The binder covers a patch of helix and strand on an antibiotic biosynthesis monooxygenase from Pseudomonadota. The helices present greasy and polar side chains, while the neighboring strand surface mixes leucines and isoleucines with aspartates.

Target sequence: MAIKFIVAVITAESGHADVVQKTLEAAVPVVRQEPGCLQYELHHDQSKPGRFVMVEQWQDAEALKLHSEAPAFRQLSGVLNGRASLDILDLAKIV

Starting nanobody (VHH): EVQLVESGGGLVQAGGSLRLSCVASGITIFGRRMAWYRQPPGNERDWVATIRSSGTEYADSVKGRFTVSRDNAKNTLYLQMNSLEPEDTATYYCWDTLFDIWGQGTLVTVSS

Co-folded model of the target and the binder:
């Protein structure tokens, strides 16, 4: 089973950056305890206020699928909807 | 138990319109790259459109006639089809590209 490399780009709408950041921060310790989570690290884009990046690695596609179904991700998605855009990049590692 | 279920297909006269729905369960569609494909009778599945947070892309054959949208609150992807032609007759599928999940399809028949 191949490791799944994910980058999620979250761009807060005007006026929502603080709540978006706090929501993402709260999710990190919960998601890190999920089966097969190898990496879940939150970053802020220093050149664009309100843009956040989650860098993720999952043991396999099943672990990623379970994450996408998990209460933590559903709760996060519910808060972000209407407050931020989310773009999930499914990556293949070159080197 | 992730599922995608298409609906809204049927028989329509050339020049008419239909709106297809794809309801997702077991996952949220928020932030996902999703697509519509169609399979004309006796042919391979053809790409119709792809939607991402950054925008939507369309096959040349449907540009200006079809529009993809999503309603995150209803966890539903839509395909609005206008100015339908007999060549649009096909079974239409929605697809979640990340997990390679397809719906069962909904048949659209465009009569002349």
């Amino acid at each position: 089973m191949a490791i799944k490399f994910i980058v999620a780009v979250i761009t807060a709408e005007s006026g929502h950056a603080d709540v978006v950041q706090k929501t993402l921060e709260a999710a990190v310790p919960v998601v890190r305890q999920e089966p097969g989570c190898l990496q879940y690290e939150l970053h802020h884009d220093q050149s664009k206020p309100g843009r956040f990046v989650m860098v993720e690695q999952w043991q396999d596609a099943e672990a990623l699928k379970l994450h996408s179904e998990a209460p933590a991700f559903r709760q996060l998605s519910g808060v972000l909807n209407g407050r931020a855009s989310l773009d999930i990049l499914d990556l293949a590692k070159i080197v | 138990e992730v599922q995608l279920v298409e609906s809204g297909g049927g028989l329509v006269q050339a020049g008419g319109s239909l709106r297809l729905s794809c309801v997702a369960s077991g996952i949220t569609i928020f932030g996902r790259r999703m697509a519509w494909y169609r399979q004309p009778p006796g042919n391979e599945r053809d790409w119709v459109a792809t939607i991402r947070s950054s925008g939507t892309e369309y096959a040349d054959s449907v540009k200006g006639r079809f529009t993809v949208s999503r309603d995150n609150a209803k966890n539903t992807l839509y395909l609005q089809m206008n100015s339908l032609e007999p060549e649009d007759t096909a079974t239409y599928y929605c697809w979640d590209t990340l997990f390679d999940i397809w719906g069962q399809g909904t048949l659209v028949t465009v009569s002349s």

Numbering runs sequentially along each chain rather than following an antibody scheme. Every structure here is computed, not measured, as is every judgment that binding rises, falls or holds. Each mutant is built on the template, the best nanobody so far.

## Mutant 1: R32H

Arg32 lies in CDR1 of the starting nanobody, which cannot be placed reliably on the target. The mutant's predicted interface is far better, and it becomes the template. His32 only grazes target Ile88, so contacts hardly explain the gain; perhaps the long, charged arginine obstructs docking.

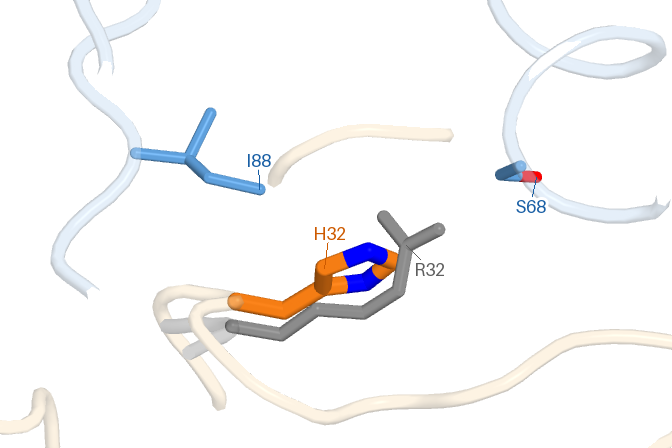
R32H beside target Ser68 and Ile88, with the old side chain gray, the new one orange and target residues blue. The close-ups each come from a single predicted structure, whose polar contacts are dashed; the text counts only contacts that most of the models share.

## Mutant 2: F30L

Phe30, in CDR1, rests against target Ser77, Leu80 and Leu86. In silico, affinity declines, and the template stands. Leucine reaches the same three residues but probably fills the space less completely than the ring.

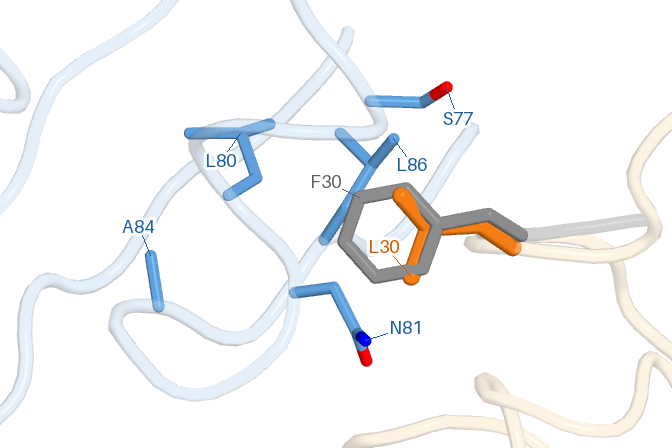
F30L with target Ser77, Leu80 and Leu86.

## Mutant 3: T28I/F99I

Thr28 in CDR1 touches target Phe73, and Phe99 in CDR3 lies against target Leu64, Lys65 and Ser68. Predicted binding improves, and both mutations are kept. Ile28 adds target Arg74 and a backbone-to-backbone hydrogen bond with Ser68, which Ile99 no longer touches. Binder Ile27 now packs against that serine, and His32 hydrogen-bonds to it. CDR1 seems to settle closer, though neither mutation can be credited alone.

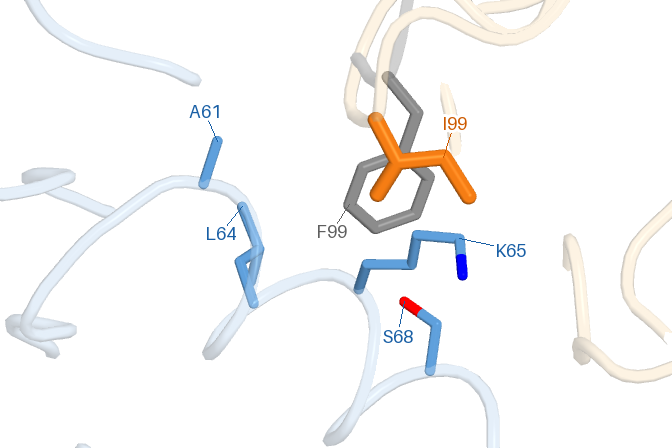
F99I with target Leu64, Lys65 and Ser68.

## Mutant 4: H32M/I99A

His32 hydrogen-bonds to target Ser68, while Ile99 covers target Leu64 and Lys65. The modelled interface is far worse, and the pair is discarded. No reliable pose remains. Methionine is a poor hydrogen-bond partner and alanine offers little packing, so either could be responsible.

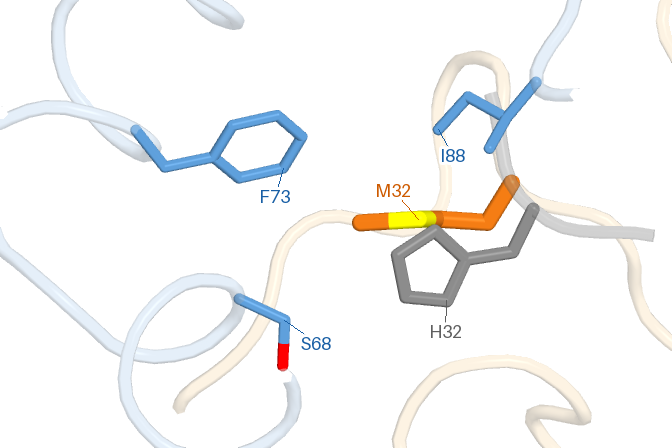
H32M near target Ser68, Phe73 and Ile88.

## Mutant 5: F30I

Phe30 sits among target Ser77, Leu80 and Leu86. Computed affinity falls far below the template's. Ile30 picks up target Phe73 but loses Leu80. With both aliphatic replacements faring worse, the site appears to favor the reach and breadth of a ring.

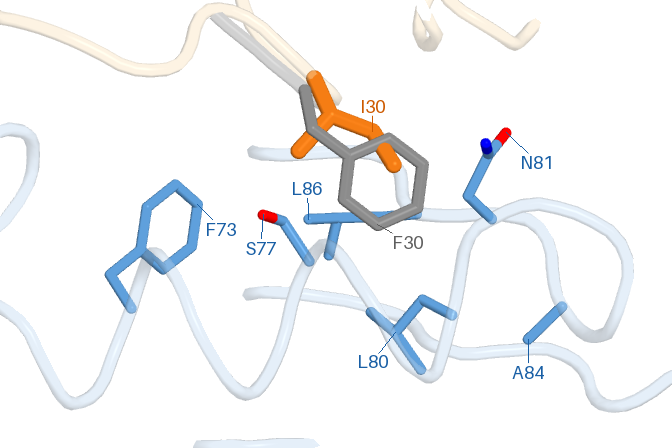
F30I with target Phe73, Ser77, Leu80 and Leu86.

## Mutant 6: I99L

Ile99 contacts target Leu64 and Lys65. Predicted binding remains comparable, and the template keeps isoleucine. Leucine covers the same pair, suggesting that branching matters little here. Binder Ile27 loses a contact with target Glu69, and His32 its bond to target Ser68, at no evident net cost.

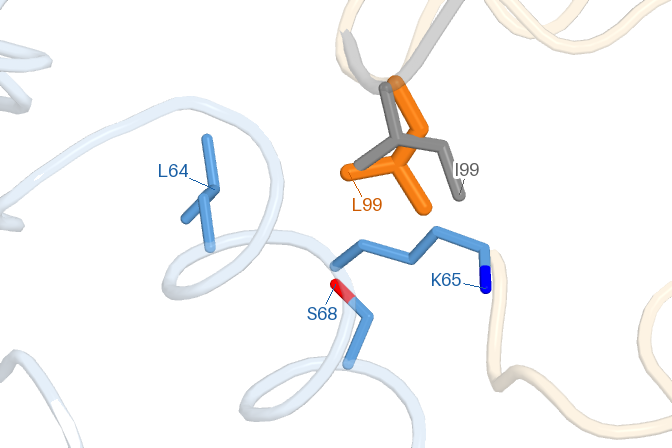
I99L with target Leu64, Lys65 and Ser68.

## Mutant 7: G31I

Gly31, in CDR1, makes a backbone-to-backbone hydrogen bond with target Ile88. The predicted interface is far poorer than the template's, with no dependable pose. Where two backbones approach this closely, there may be no room for a side chain.

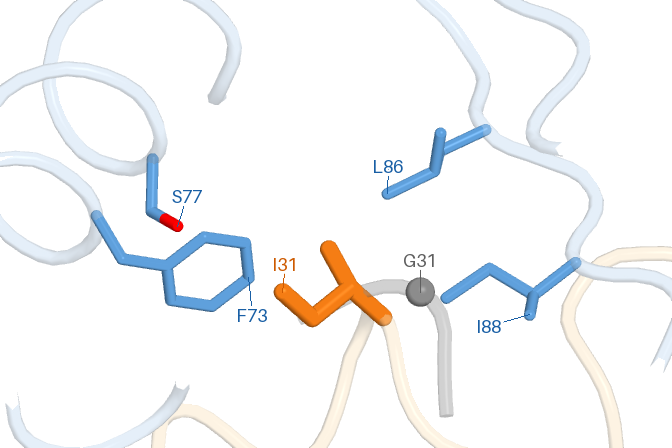
G31I near target Phe73, Leu86 and Ile88.

## Mutant 8: L98F

Leu98, in CDR3, nestles against target Leu64, Ile88 and Asp90. In silico, affinity drops sharply, so leucine stays. The ring keeps those neighbors and adds target Ile6, but binder Gly31 and Arg52 both lose their hydrogen bonds to the backbone of target Ile88. The extra bulk probably pries the nanobody off the strand.

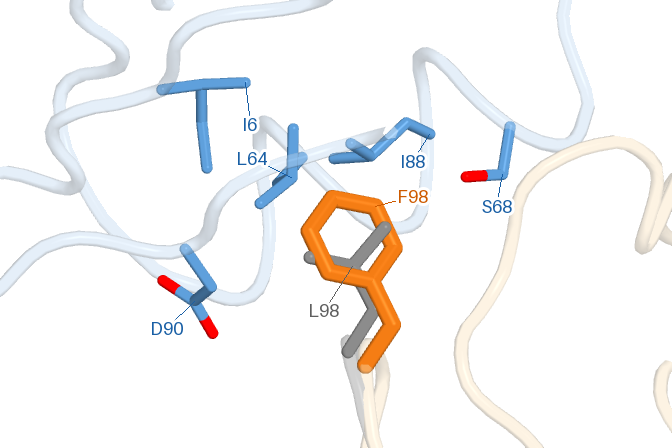
L98F with target Ile6, Leu64, Ile88 and Asp90.

## Mutant 9: S53K

Ser53, in CDR2, touches target Asp87. Modelled binding deteriorates, and the mutation is dropped. Lysine lies along target Ser85 and Asp87 without forming a salt bridge, while binder Arg52 loses its bond to target Ile88. The long side chain may displace the loop.

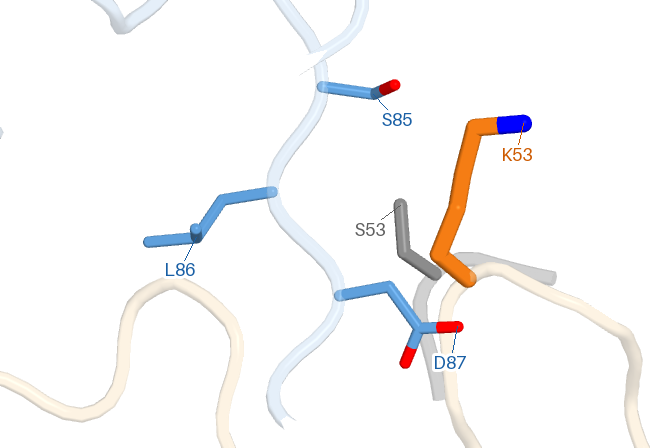
S53K with target Ser85 and Asp87.

## Mutant 10: G31H

The backbone of Gly31 pairs with that of target Ile88. The computed interface is much worse than the template's. As with isoleucine, no trustworthy pose emerges, consistent with crowding regardless of polarity.

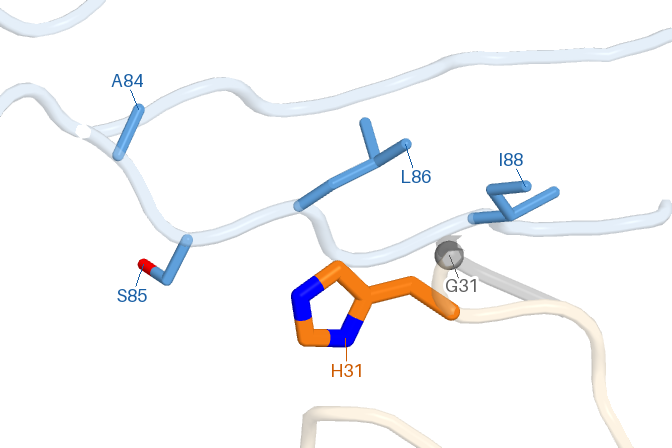
G31H near target Ser85, Leu86 and Ile88.

## Mutant 11: S53G

Ser53 leans on target Asp87. In silico, affinity improves, and this mutant becomes the template. The backbone of Gly53 now hydrogen-bonds to that aspartate, as does binder Ser54, although Ile27 leaves target Glu69. Removing the side chain likely lets CDR2 close around the carboxylate, which also fits the lysine result.

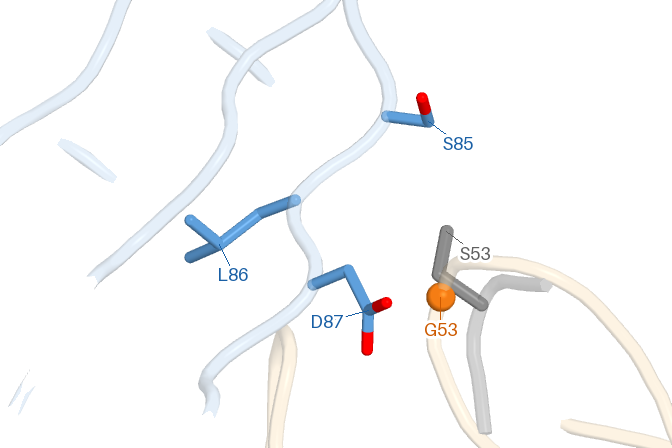
S53G with target Ser85, Leu86 and Asp87.

## Mutant 12: G31Y

Gly31 holds the target strand at Ile88. Predicted binding deteriorates greatly, and glycine stays. Tyrosine packs against target Ser85 and Leu86, but the bond to Ile88 disappears, along with binder Gly53's bond to target Asp87. The new packing apparently cannot repay those losses.

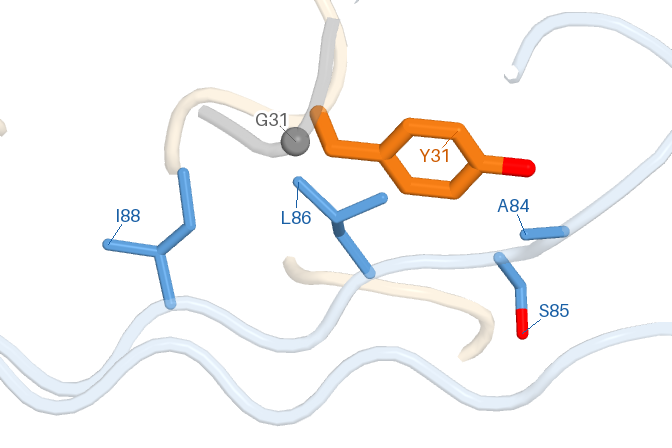
G31Y with target Ser85, Leu86 and Ile88.

## Mutant 13: G31T

Threonine, a smaller residue, now replaces the glycine bonded to target Ile88. The modelled interface is far inferior to the template's. Thr31 touches target Phe73 and Leu86 instead, and CDR1 shifts: Ile28 gives up target Ser68 and Phe73 for Ser77. Even a modest side chain seems to unseat the loop.

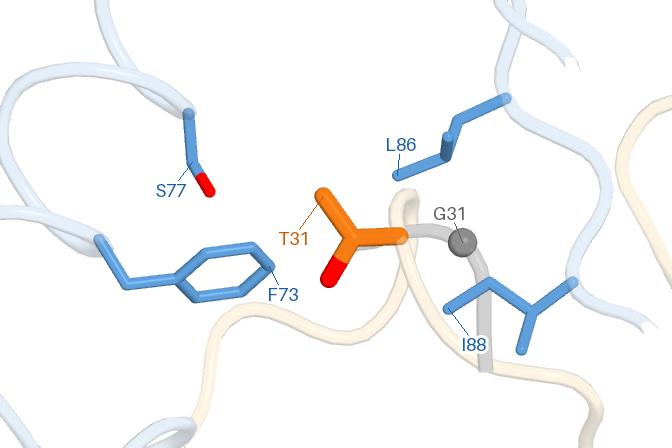
G31T with target Phe73, Leu86 and Ile88.

## Mutant 14: R52P/I101N

Arg52, in CDR2, forms a salt bridge with target Asp87 and a hydrogen bond to the backbone of Ile88; Ile101, in CDR3, touches target Lys65. Computed affinity declines steeply, and neither mutation is kept. Pro52 merely brushes the aspartate, and Asn101 has no stable partner. Binder Arg33 takes over the salt bridge, but Ser54 loses its bond. This pair alone cannot apportion the cost.

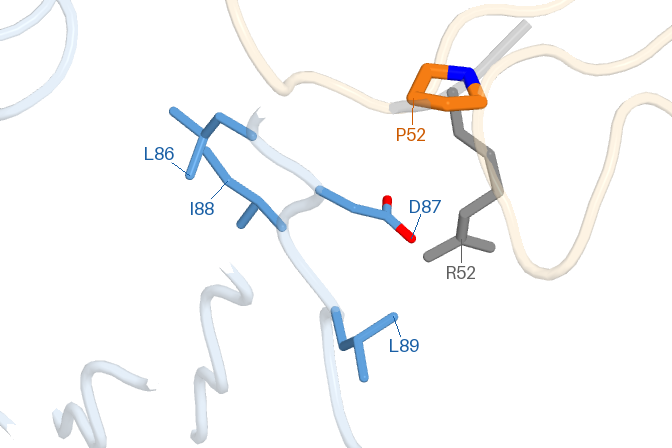
R52P with target Asp87, Ile88 and Leu89.

## Mutant 15: I101L

Ile101 rests on target Lys65. Predicted binding holds level, and the template is unchanged. Leucine makes no lasting target contact, while binder Ile27 regains target Glu69. The Lys65 contact from this position therefore looks dispensable.

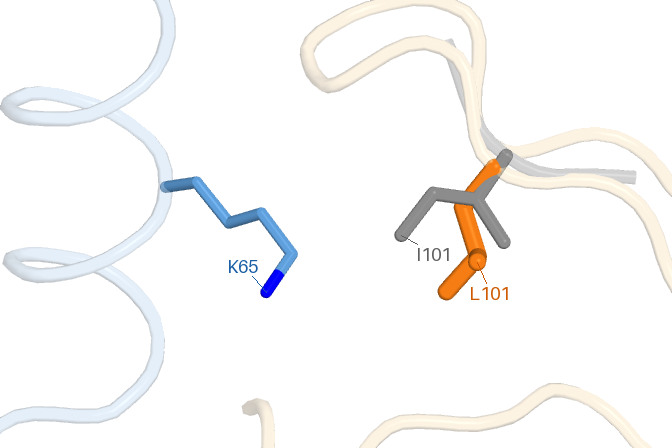
I101L near target Lys65.

## Mutant 16: R52P

Arg52, which grips target Asp87 and Ile88, now changes alone. The predicted interface is worse, so arginine stays. Again binder Arg33 bridges to Asp87 and Ser54 lets go, an apparently incomplete rescue. The loss is smaller than with R52P/I101N, suggesting that Asn101 carries its own cost, which the missing Lys65 contact does not explain.

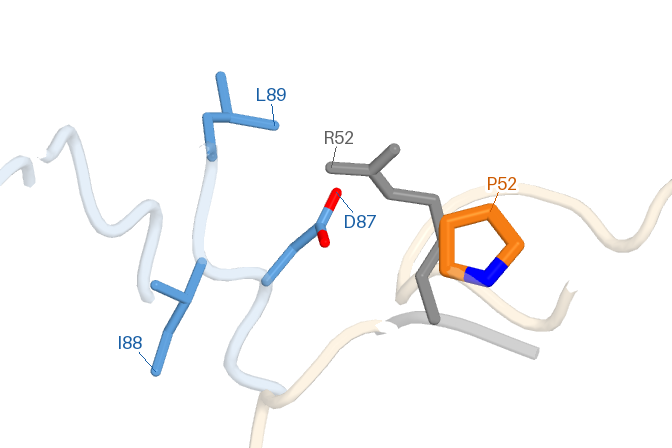
R52P alone, with target Asp87, Ile88 and Leu89.

## Mutant 17: I28V

Ile28 packs against target Phe73 and Arg74 and bonds through its backbone to Ser68. In silico, affinity is on par with the template, which keeps isoleucine. Valine preserves all three contacts, and binder Gly26 gains a backbone hydrogen bond to target Arg74. Either branched hydrophobic residue seems adequate.

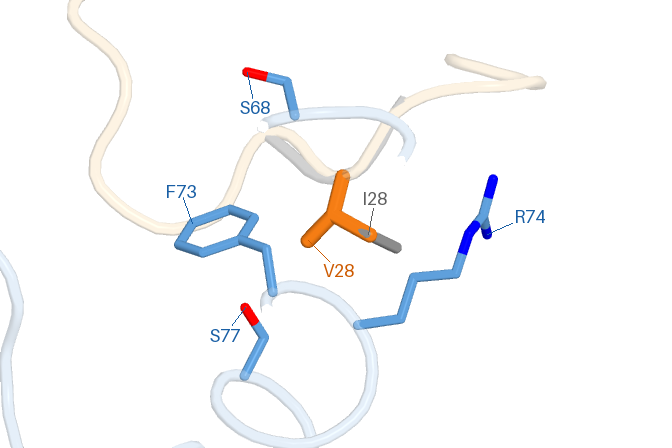
I28V with target Ser68, Phe73 and Arg74.

## Mutant 18: G31E

An acidic residue replaces Gly31, the backbone partner of target Ile88. Modelled binding weakens severely, and the template stands. Glu31 lies on target Leu86, the backbone bond is gone, and binder Gly53 and Ser54 both release target Asp87. Charge repulsion may contribute, but a need for glycine's small size or flexibility better fits every substitution here.

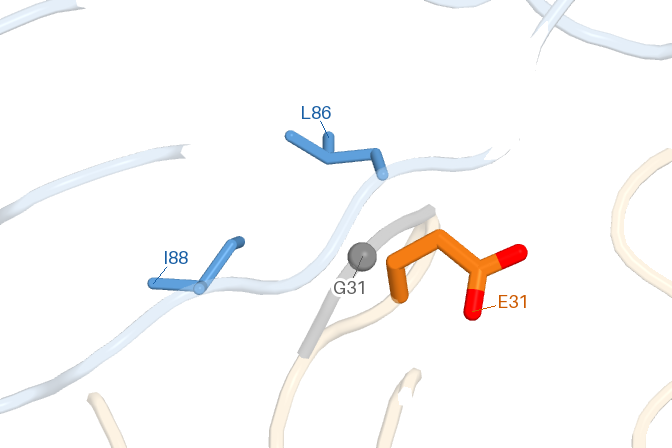
G31E with target Leu86 and Ile88.

## Mutant 19: G26T/I27P

In CDR1, Gly26 skims target Glu69 and Arg74, and Ile27 contacts target Ser68. The predicted interface is far worse, and the pair is rejected. Thr26 hydrogen-bonds to the backbone of target Ser68, while Pro27 moves onto target Phe73, Arg74 and Ser77. Binder Ile28 loses its backbone bond and its packing, so the two mutations together appear to push the loop out of register.

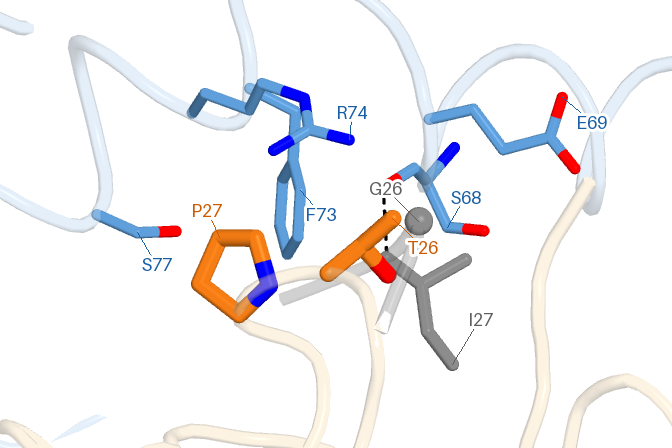
G26T/I27P with target Ser68, Glu69, Phe73, Arg74 and Ser77, the old binder laid onto the new pose.

## What the target asks of a binder

The best design overall is mutant 11, carrying T28I/R32H/S53G/F99I. It has a confident modelled pose, and its predicted binding far exceeds that of the start.

Final sequence: EVQLVESGGGLVQAGGSLRLSCVASGIIIFGHRMAWYRQPPGNERDWVATIRGSGTEYADSVKGRFTVSRDNAKNTLYLQMNSLEPEDTATYYCWDTLIDIWGQGTLVTVSS

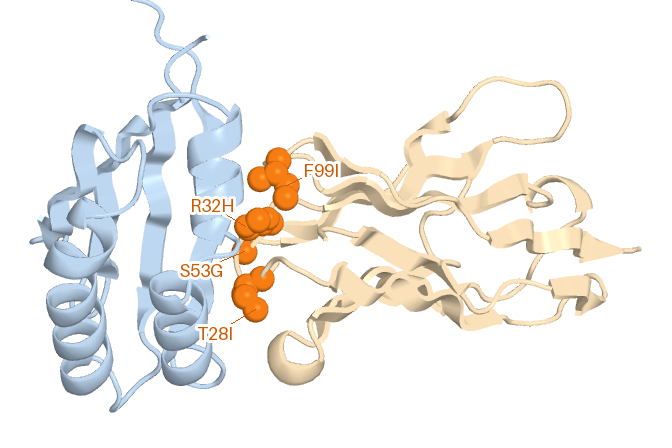
The final complex, with the target pale blue, the binder pale orange and side chains that differ from the start as orange spheres.

Along the target strand, the predictions favor close hydrogen bonding: binder Gly31 against the backbone of Ile88, and Arg52, Gly53 and Ser54 around Asp87. On the helical side, they favor binder Phe30 against target Ser77, Leu80 and Leu86, isoleucine or valine at 28 against target Phe73 and Arg74, and histidine over arginine at 32, near target Ser68. In CDR3, leucine suits position 98, between target Leu64 and Ile88, and either isoleucine or leucine serves at 99 and 101.

They disfavor every side chain tried at binder position 31, aliphatic replacements at 30, phenylalanine at 98, proline at 52, lysine at 53, and the pairs H32M/I99A and G26T/I27P. Above all, they disfavor added bulk that gains packing at the expense of hydrogen bonds to the target's backbone.